Mutations in a minibinder against FlgB

This site on the flagellar basal body rod protein FlgB poses a problem of mixed chemistry. Its largely helical surface sets leucine, methionine and isoleucine beside glutamines and acidic side chains, so a binder must cover nonpolar patches while accommodating groups that prefer water.

Target sequence: MKLIDSDHSLLLGKAMDAMSLRQRITAANVANADTPGYRRHQVDFEEELRRVQESGNTRALRDVNASITETNEEVVLENELMEMADTQIRVHLLTRSLRHHFDMLRIGITGNNR

Starting binder, 89 residues: MSEEEAEELLEKMAGMSPEDRAKELAKALAESGSKKPGEIFEEYLARAKAAGDRKSKAKIYAEFILEEGDKYTPEELLLILKFFLSLLR

Predicted starting complex, target first:
Amino acid sequence: MKLIDSDHSLLLGKAMDAMSLRQRITAANVANADTPGYRRHQVDFEEELRRVQESGNTRALRDVNASITETNEEVVLENELMEMADTQIRVHLLTRSLRHHFDMLRIGITGNNR
Amino acid sequence: MSEEEAEELLEKMAGMSPEDRAKELAKALAESGSKKPGEIFEEYLARAKAAGDRKSKAKIYAEFILEEGDKYTPEELLLILKFFLSLLR
């Protein structure tokens, strides 16, 4: 028996891949903030993931992938820095959330919280 | 660093000058095990100060978050971000 079901592991992997891509795209936006004609790029993942999760169709999770969109927005450096830090925080919380789930399973099996 | 410890540090730093906040934050970051985040953090701050202009500072701060960000807790990274944004203006 696995401690994490396969759908949760797939979701975590998809989320981690999206966060890695988001970090690279945000860094690229900052690097190009003074490039004439450059428009900020964004990673679209979380809304599509939410729709699939709410549908209850777990097989569709395999098809959810992050995508890159060139927006009509100029780069705002403060926003890009906030997004980069947010991405790192989300990665950390995903890892912490997984560790918490393992701890809860262990407590439930032993019948105590030591 | 715990969330509670980060909040206490933020409150302590609220009355400090930017230079004193940088030192206090660097001390707190230096206590992370086998990493040496305080020295690296101060190096990035010195590079950004030397660059002077807003865009160059933002690029240096982005580089820090990209290269060093996974070495910090969420609470520490939020403190670092708030500090970077205060210096960017």

The binder meets the site with its fourth and fifth helices. All structures and binding effects here come from computation, and none is an experimental measurement. Each variant is made from the running best and compared with it.

1. What does L45V+I60V do, given that binder Leu45 in helix 3 and Ile60 in helix 4 make no lasting contact with the target? Result: Computed binding goes up, and both mutations are carried forward. Neither valine engages the target, and binder Ile65 loses its contact with target Ala85, so the contacts do not explain the gain.

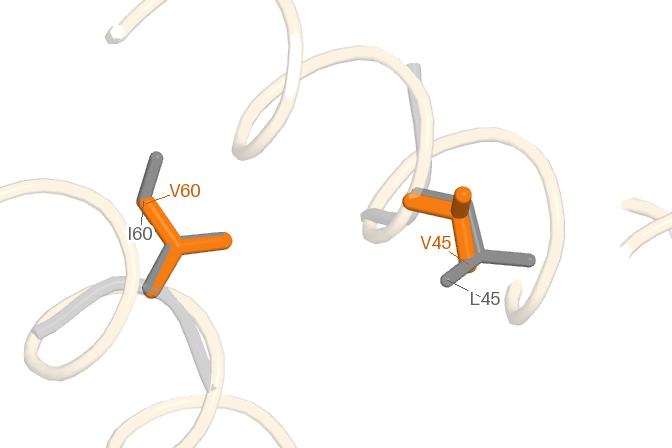
L45V+I60V, with old side chains gray and new ones orange; target residues, blue in close-ups, are too distant to appear here. The close-ups each come from a single predicted structure, whose polar contacts are dashed; the discussion ignores those that don't recur across predictions.

2. Binder Leu66 rests against target Gln23, binder Asp70 grazes target Gln88, and binder Leu81 covers target Leu81, Met82 and Ala85. How does L66F+D70A+L81H fare? Result: Computed binding goes down sharply, and no reliable complex is predicted. Polar histidine may suit that nonpolar patch poorly, though the three effects cannot be separated.

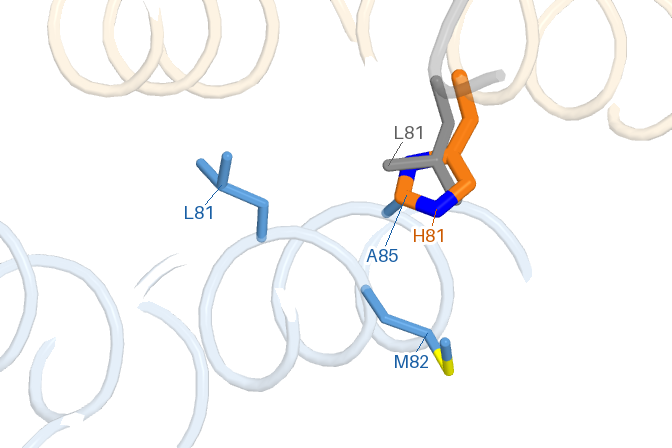
Binder L81H beside target Leu81, Met82 and Ala85.

3. What happens with L81F+L88S, which replaces the same binder Leu81 along with binder Leu88, a neighbor of target Glu78? Result: The pair is computed to be strongly unfavorable, leaving the binder's placement uncertain. Phenylalanine could crowd the patch, or serine could give up useful packing at the end of helix 5.

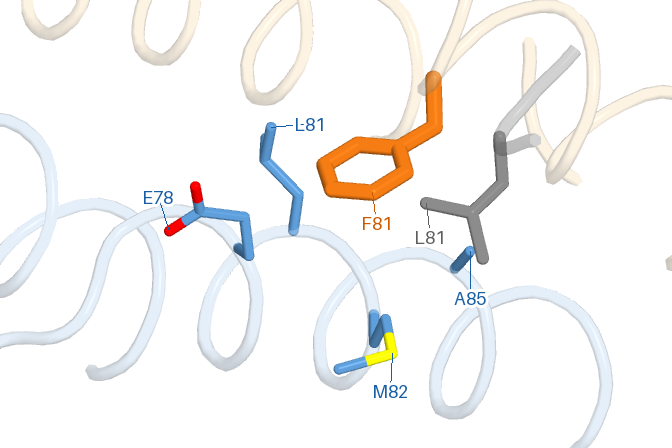
Binder L81F, laid onto the earlier design's pose, with target Glu78, Leu81, Met82 and Ala85.

4. Binder Lys59 lies against target Val30 and Ala31 and forms a salt bridge with target Asp34. What is the effect of K59A? Result: Computed binding goes up, making this the running best. Alanine only brushes target Val30, binder Asp53 now sits near the like-charged target Asp34, and binder Ile65 loses a backbone hydrogen bond to target Gln88. These changes do not explain the gain; perhaps confining and desolvating the lysine costs more than its salt bridge returns.

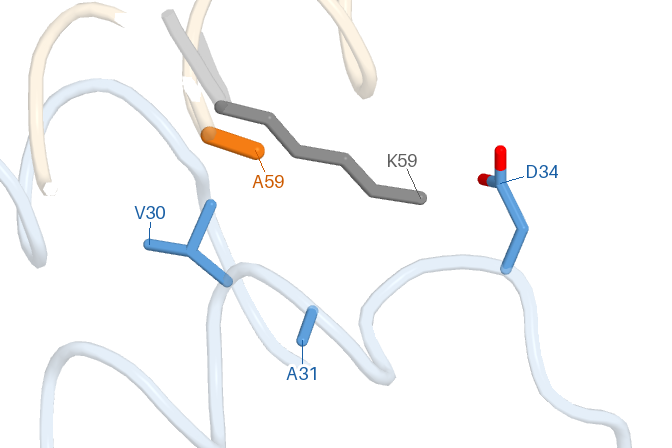
Binder K59A with target Val30, Ala31 and Asp34.

5. Binder Lys55 touches target Asp34, and binder Tyr61 touches target Leu81. Which way does K55I+Y61H go? Result: Computed binding goes down steeply. Isoleucine reaches target Ala33, Asp34 and Leu77, while histidine still meets target Leu81. Binder Leu77 also trades target Ala85 for Ile89. Broader contact apparently cannot make up for losing a positive charge near an acid, the larger aromatic ring, or both.

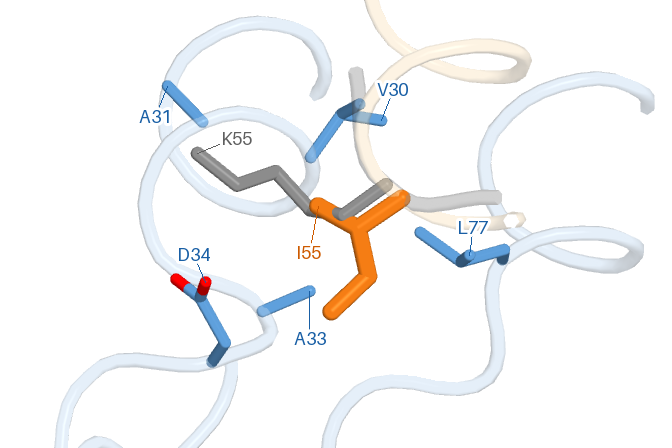
Binder K55I among target Val30, Ala31, Ala33, Asp34 and Leu77.

6. How does L66T+L77F perform, replacing binder Leu66 at target Gln23 and binder Leu77 at target Ala85 and Gln88? Result: It is computed to be highly unfavorable, with no dependable bound arrangement. The ring may be too bulky against the target helix, and threonine, which branches near the backbone, may weaken binder helix 4.

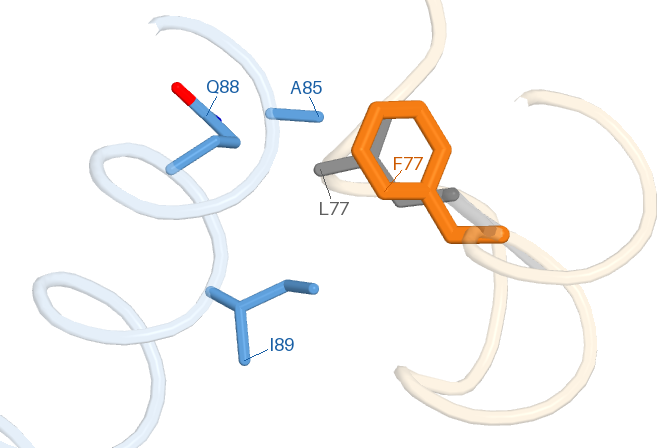
Binder L77F facing target Ala85, Gln88 and Ile89.

7. Binder Ala58 sits against target Leu77, and binder Ile65 against target Met84. What follows from A58M+I65M? Result: Computed binding goes down by a wide margin, and the new contacts cannot be assigned. Methionine keeps both positions nonpolar, which points to shape as the problem, possibly a lack of room where alanine fits.

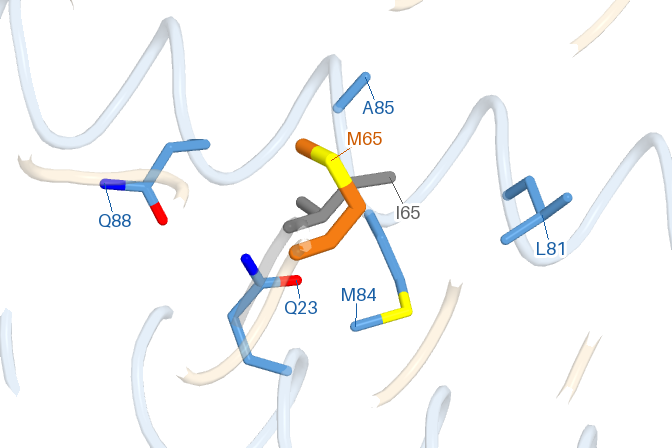
Binder I65M, overlaid on the earlier design's pose, with target Gln23, Leu81, Met84, Ala85 and Gln88.

8. Binder Arg54 forms a salt bridge with target Glu78, while binder Ile65 and Leu66 meet target Met84 and Gln23, respectively. What does R54L+I65L+L66Y do? Result: This variant is computed to be very unfavorable and cannot be placed reliably. Leucine cannot replace arginine's charge pairing, although the altered shapes farther along helix 4 could matter as much.

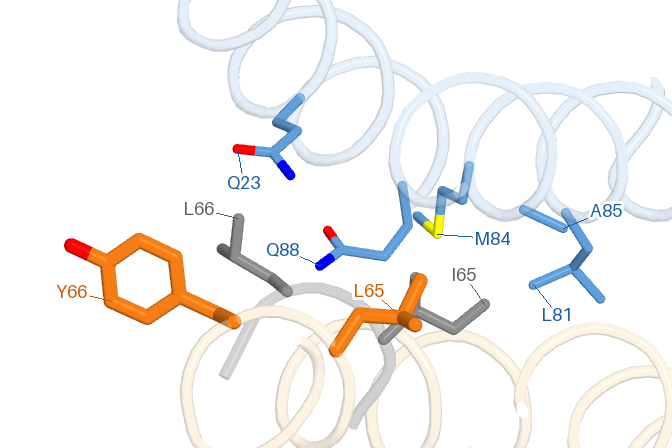
Binder I65L+L66Y near target Gln23, Leu81, Met84, Ala85 and Gln88.

9. Binder Lys36, in helix 3, has no regular partner on the target. What comes of reversing its charge with K36E? Result: Computed binding is essentially unchanged, and the mutation is not kept. Glutamate also stays out of the interface, which probably explains the tolerance. Packing shifts elsewhere, around target Val30, Ala31 and Ala85, bring no net benefit.

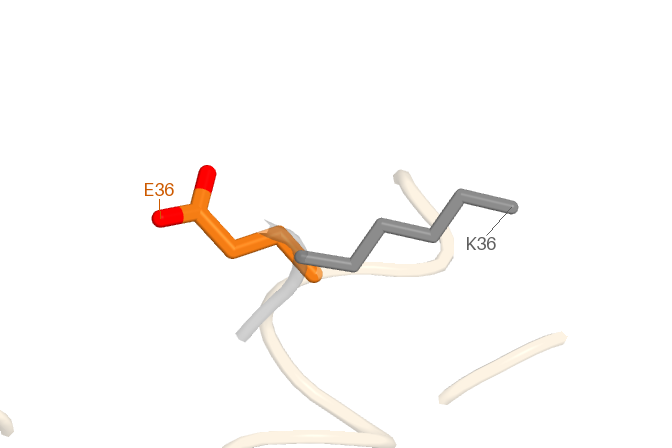
Binder K36E, with no target residue near enough to draw.

10. How does R54Y+A59G fare, given that binder Arg54 pairs with target Glu78 and binder Ala59 skims target Val30? Result: Computed binding goes down heavily, and no convincing complex emerges. Tyrosine lacks the positive charge and glycine tends to loosen helices, so either could be responsible.

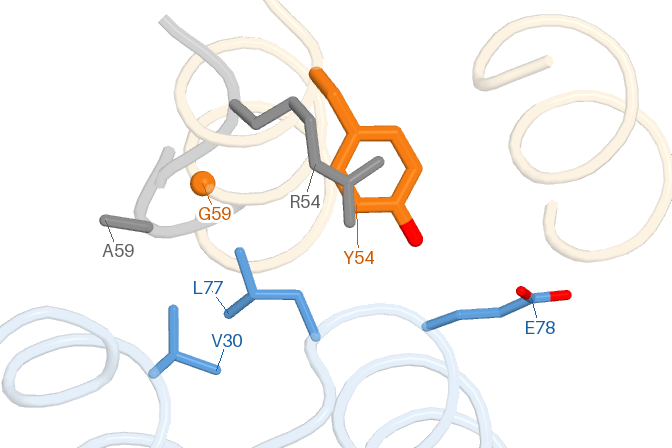
Binder R54Y+A59G with target Val30, Leu77 and Glu78.

11. Binder Ala62 contacts target Met84, and binder Leu78 contacts target Ile89. What is the effect of A62F+L78W? Result: The combination is computed to be severely unfavorable, and its binding geometry is unresolved. Both mutations add large rings where smaller side chains already reach the target, so crowding is a plausible cause.

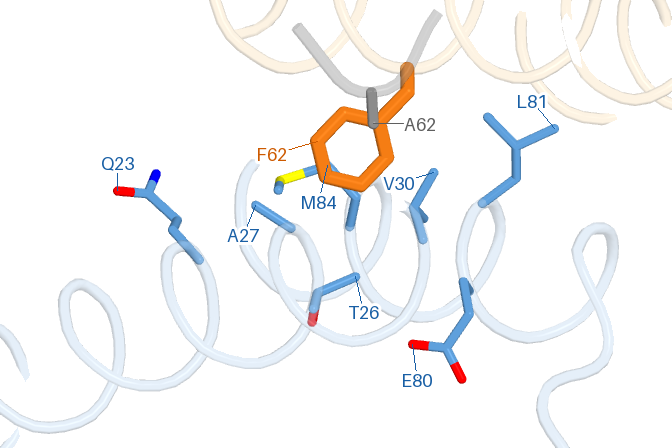
Binder A62F amid target Gln23, Thr26, Ala27, Val30, Glu80, Leu81 and Met84.

12. Binder Ile65 meets target Met84, binder Leu66 meets target Gln23, and binder Asp70 just reaches target Gln88. What happens with I65V+L66S+D70S? Result: Computed binding goes down sharply, without a trustworthy model of the complex. All three side chains shrink, which may remove packing, and the serines may also make helix 4 less stable.

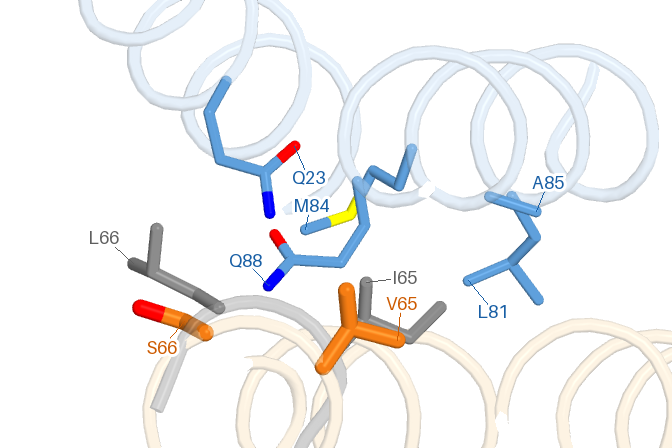
Binder I65V+L66S opposite target Gln23, Leu81, Met84, Ala85 and Gln88.

13. What does L78I+L85D do, when binder Leu78 lies on target Ile89 and binder Leu85 spans target Glu78, Leu81 and Met82? Result: It is computed to be strongly unfavorable, and the binder finds no well-defined position. Aspartate is the likelier cause, since it would put a negative charge beside an acid and nonpolar side chains, but L78I may contribute.

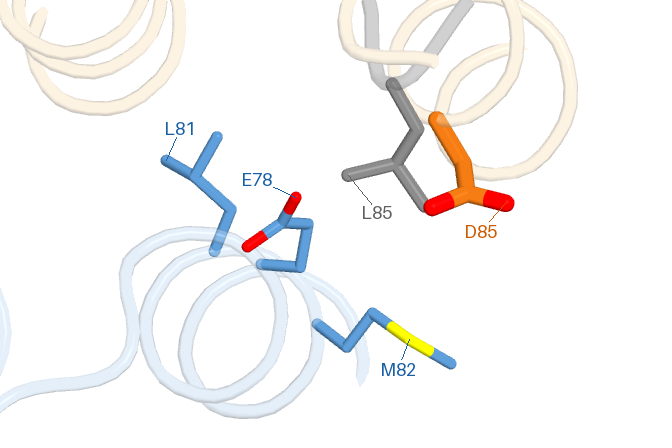
Binder L85D next to target Glu78, Leu81 and Met82.

14. Binder Leu77 rests on target Ala85 and Gln88. How does L77F behave alone? Result: Computed binding goes down greatly, with no reliable placement. This mutation is therefore enough to cause a loss like that in variant 6. A rigid ring probably fits this stretch of target helix less well than leucine does.

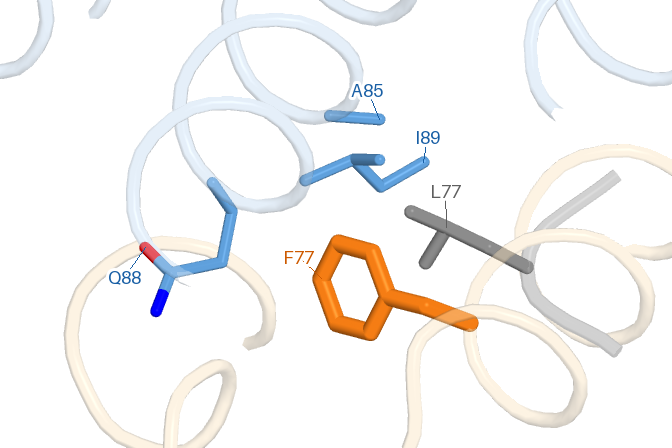
Binder L77F alongside target Ala85, Gln88 and Ile89.

15. Binder Lys55 contacts target Asp34, binder Tyr61 contacts target Leu81, and binder Gly69 lightly touches target Gln88. Which way does K55R+Y61V+G69Q go? Result: The set is computed to be very unfavorable, and its contacts remain uncertain. Keeping the positive charge does not protect this variant. Arginine's shape, the lost aromatic ring or glutamine's added bulk could each play a part.

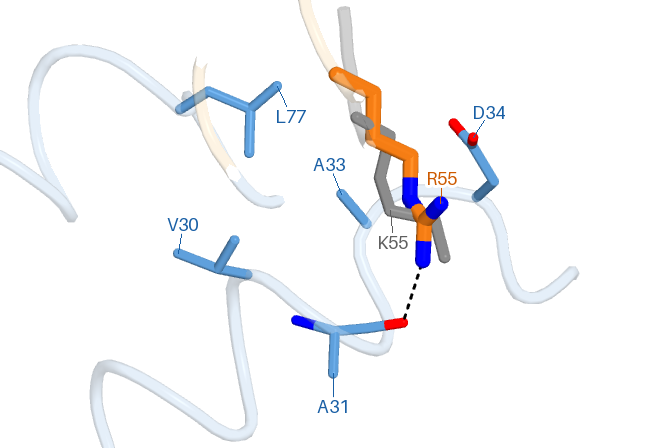
Binder K55R with target Val30, Ala31, Ala33, Asp34 and Leu77.

16. What happens when K55M alone replaces binder Lys55 beside target Asp34? Result: Computed binding goes down steeply, and the complex cannot be modelled with confidence. Methionine is similarly long and flexible but uncharged, which suggests that lysine's charge matters near this acidic loop residue. The loss in variant 5 fits that reading.

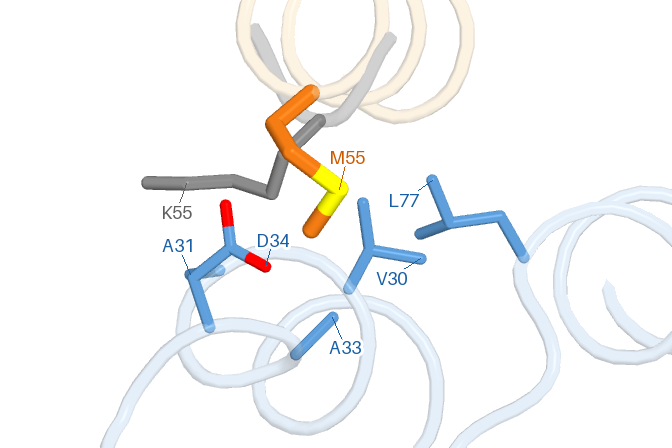
Binder K55M near target Val30, Ala31, Ala33, Asp34 and Leu77.

17. Binder Lys36 and Pro37 have no lasting target contacts, while binder Leu66 leans on target Gln23. How does K36E+P37K+L66Q fare? Result: It is computed to be favorable and becomes the running best. The helix 3 positions stay out of contact, and glutamine brushes target Gln23, Arg24, Ala27 and Met84. Binder Ala62 gains target Val30, and binder Ile65 regains target Ala85. Glutamine, polar yet comfortable in a helix, may suit this partly polar edge. K36E alone is neutral, but the shares of P37K and L66Q are unknown.

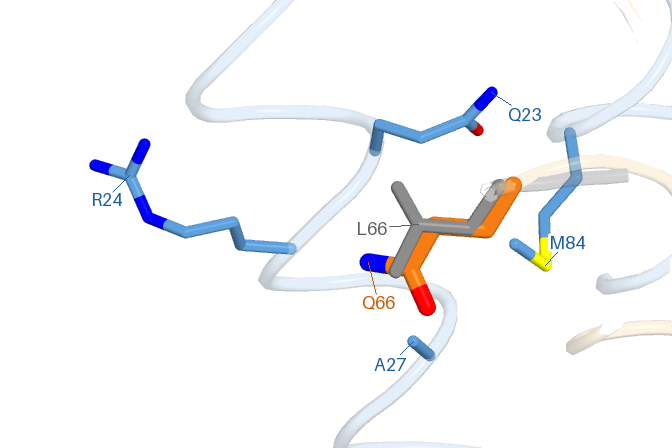
Binder L66Q beside target Gln23, Arg24, Ala27 and Met84.

18. Binder Leu77 now touches only target Gln88, and binder Phe83 in helix 5 has no consistent target partner. What does L77I+F83V do? Result: Computed binding goes up, and both mutations are kept. Isoleucine covers target Ala85, Gln88 and Ile89, while valine stays off the interface. Binder Tyr61 adds a hydrogen bond to the backbone of target Leu81 and packing against target Met84, although some contacts elsewhere disappear, including binder Leu85 with target Met82. Isoleucine may fit here better than leucine or phenylalanine, but F83V could also help by adjusting the binder's fold.

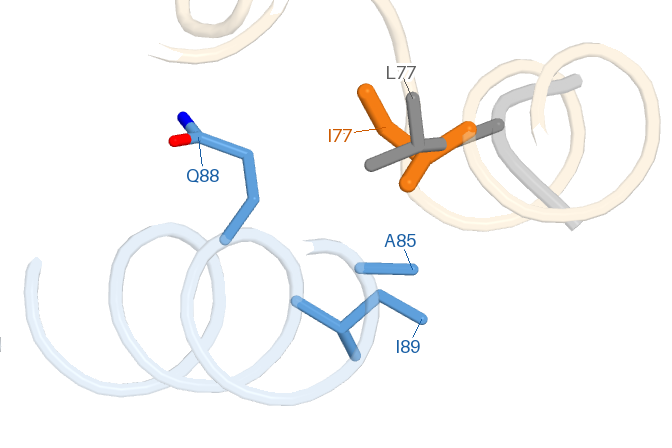
Binder L77I against target Ala85, Gln88 and Ile89.

The best design overall is variant 18, which carries K36E+P37K+L45V+K59A+I60V+L66Q+L77I+F83V. Its computed binding is far above that of the starting binder, and its interface is predicted with confidence.

Final sequence: MSEEEAEELLEKMAGMSPEDRAKELAKALAESGSKEKGEIFEEYVARAKAAGDRKSKAAVYAEFIQEEGDKYTPEEILLILKVFLSLLR

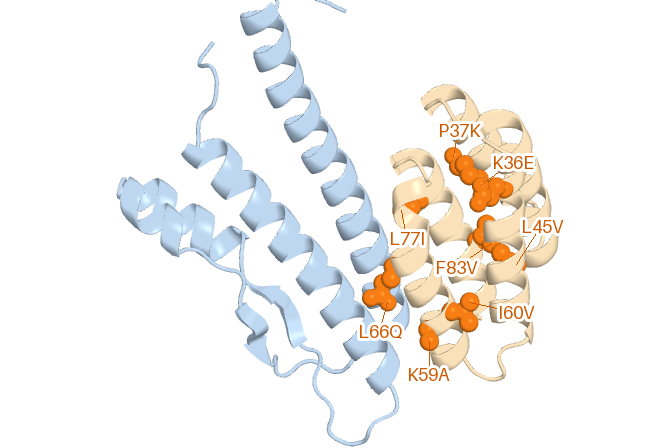
The final complex, with the target pale blue, the binder pale orange and side chains that differ from the start as orange spheres.

For this target, the predictions favor a closely fitted nonpolar face along the target helix running from Leu77 to His92. On binder helix 4, small Ala58 and Ala62 meet target Leu77 and Met84, aromatic Tyr61 covers target Leu81 and hydrogen bonds to its backbone, and Ile65 lies against target Met84 and Gln88. On binder helix 5, Pro74, Ile77, Leu78, Leu81, Leu85 and Leu88 supply aliphatic packing, and nearby binder Tyr72 adds a backbone hydrogen bond with target His92.

At the edges, the predictions favor positive charge at binder Arg54 and Lys55, facing target Glu78 and Asp34. They prefer alanine to lysine at binder position 59, despite the lost salt bridge, and accept glutamine at binder position 66. The clearest things to avoid are phenylalanine at binder position 77 and an uncharged replacement such as methionine for binder Lys55. Combined mutations also argue, less directly, against enlarging binder Ala58 or Ala62, replacing binder Tyr61, or putting polar or bulky aromatic side chains on the contact face of helix 5.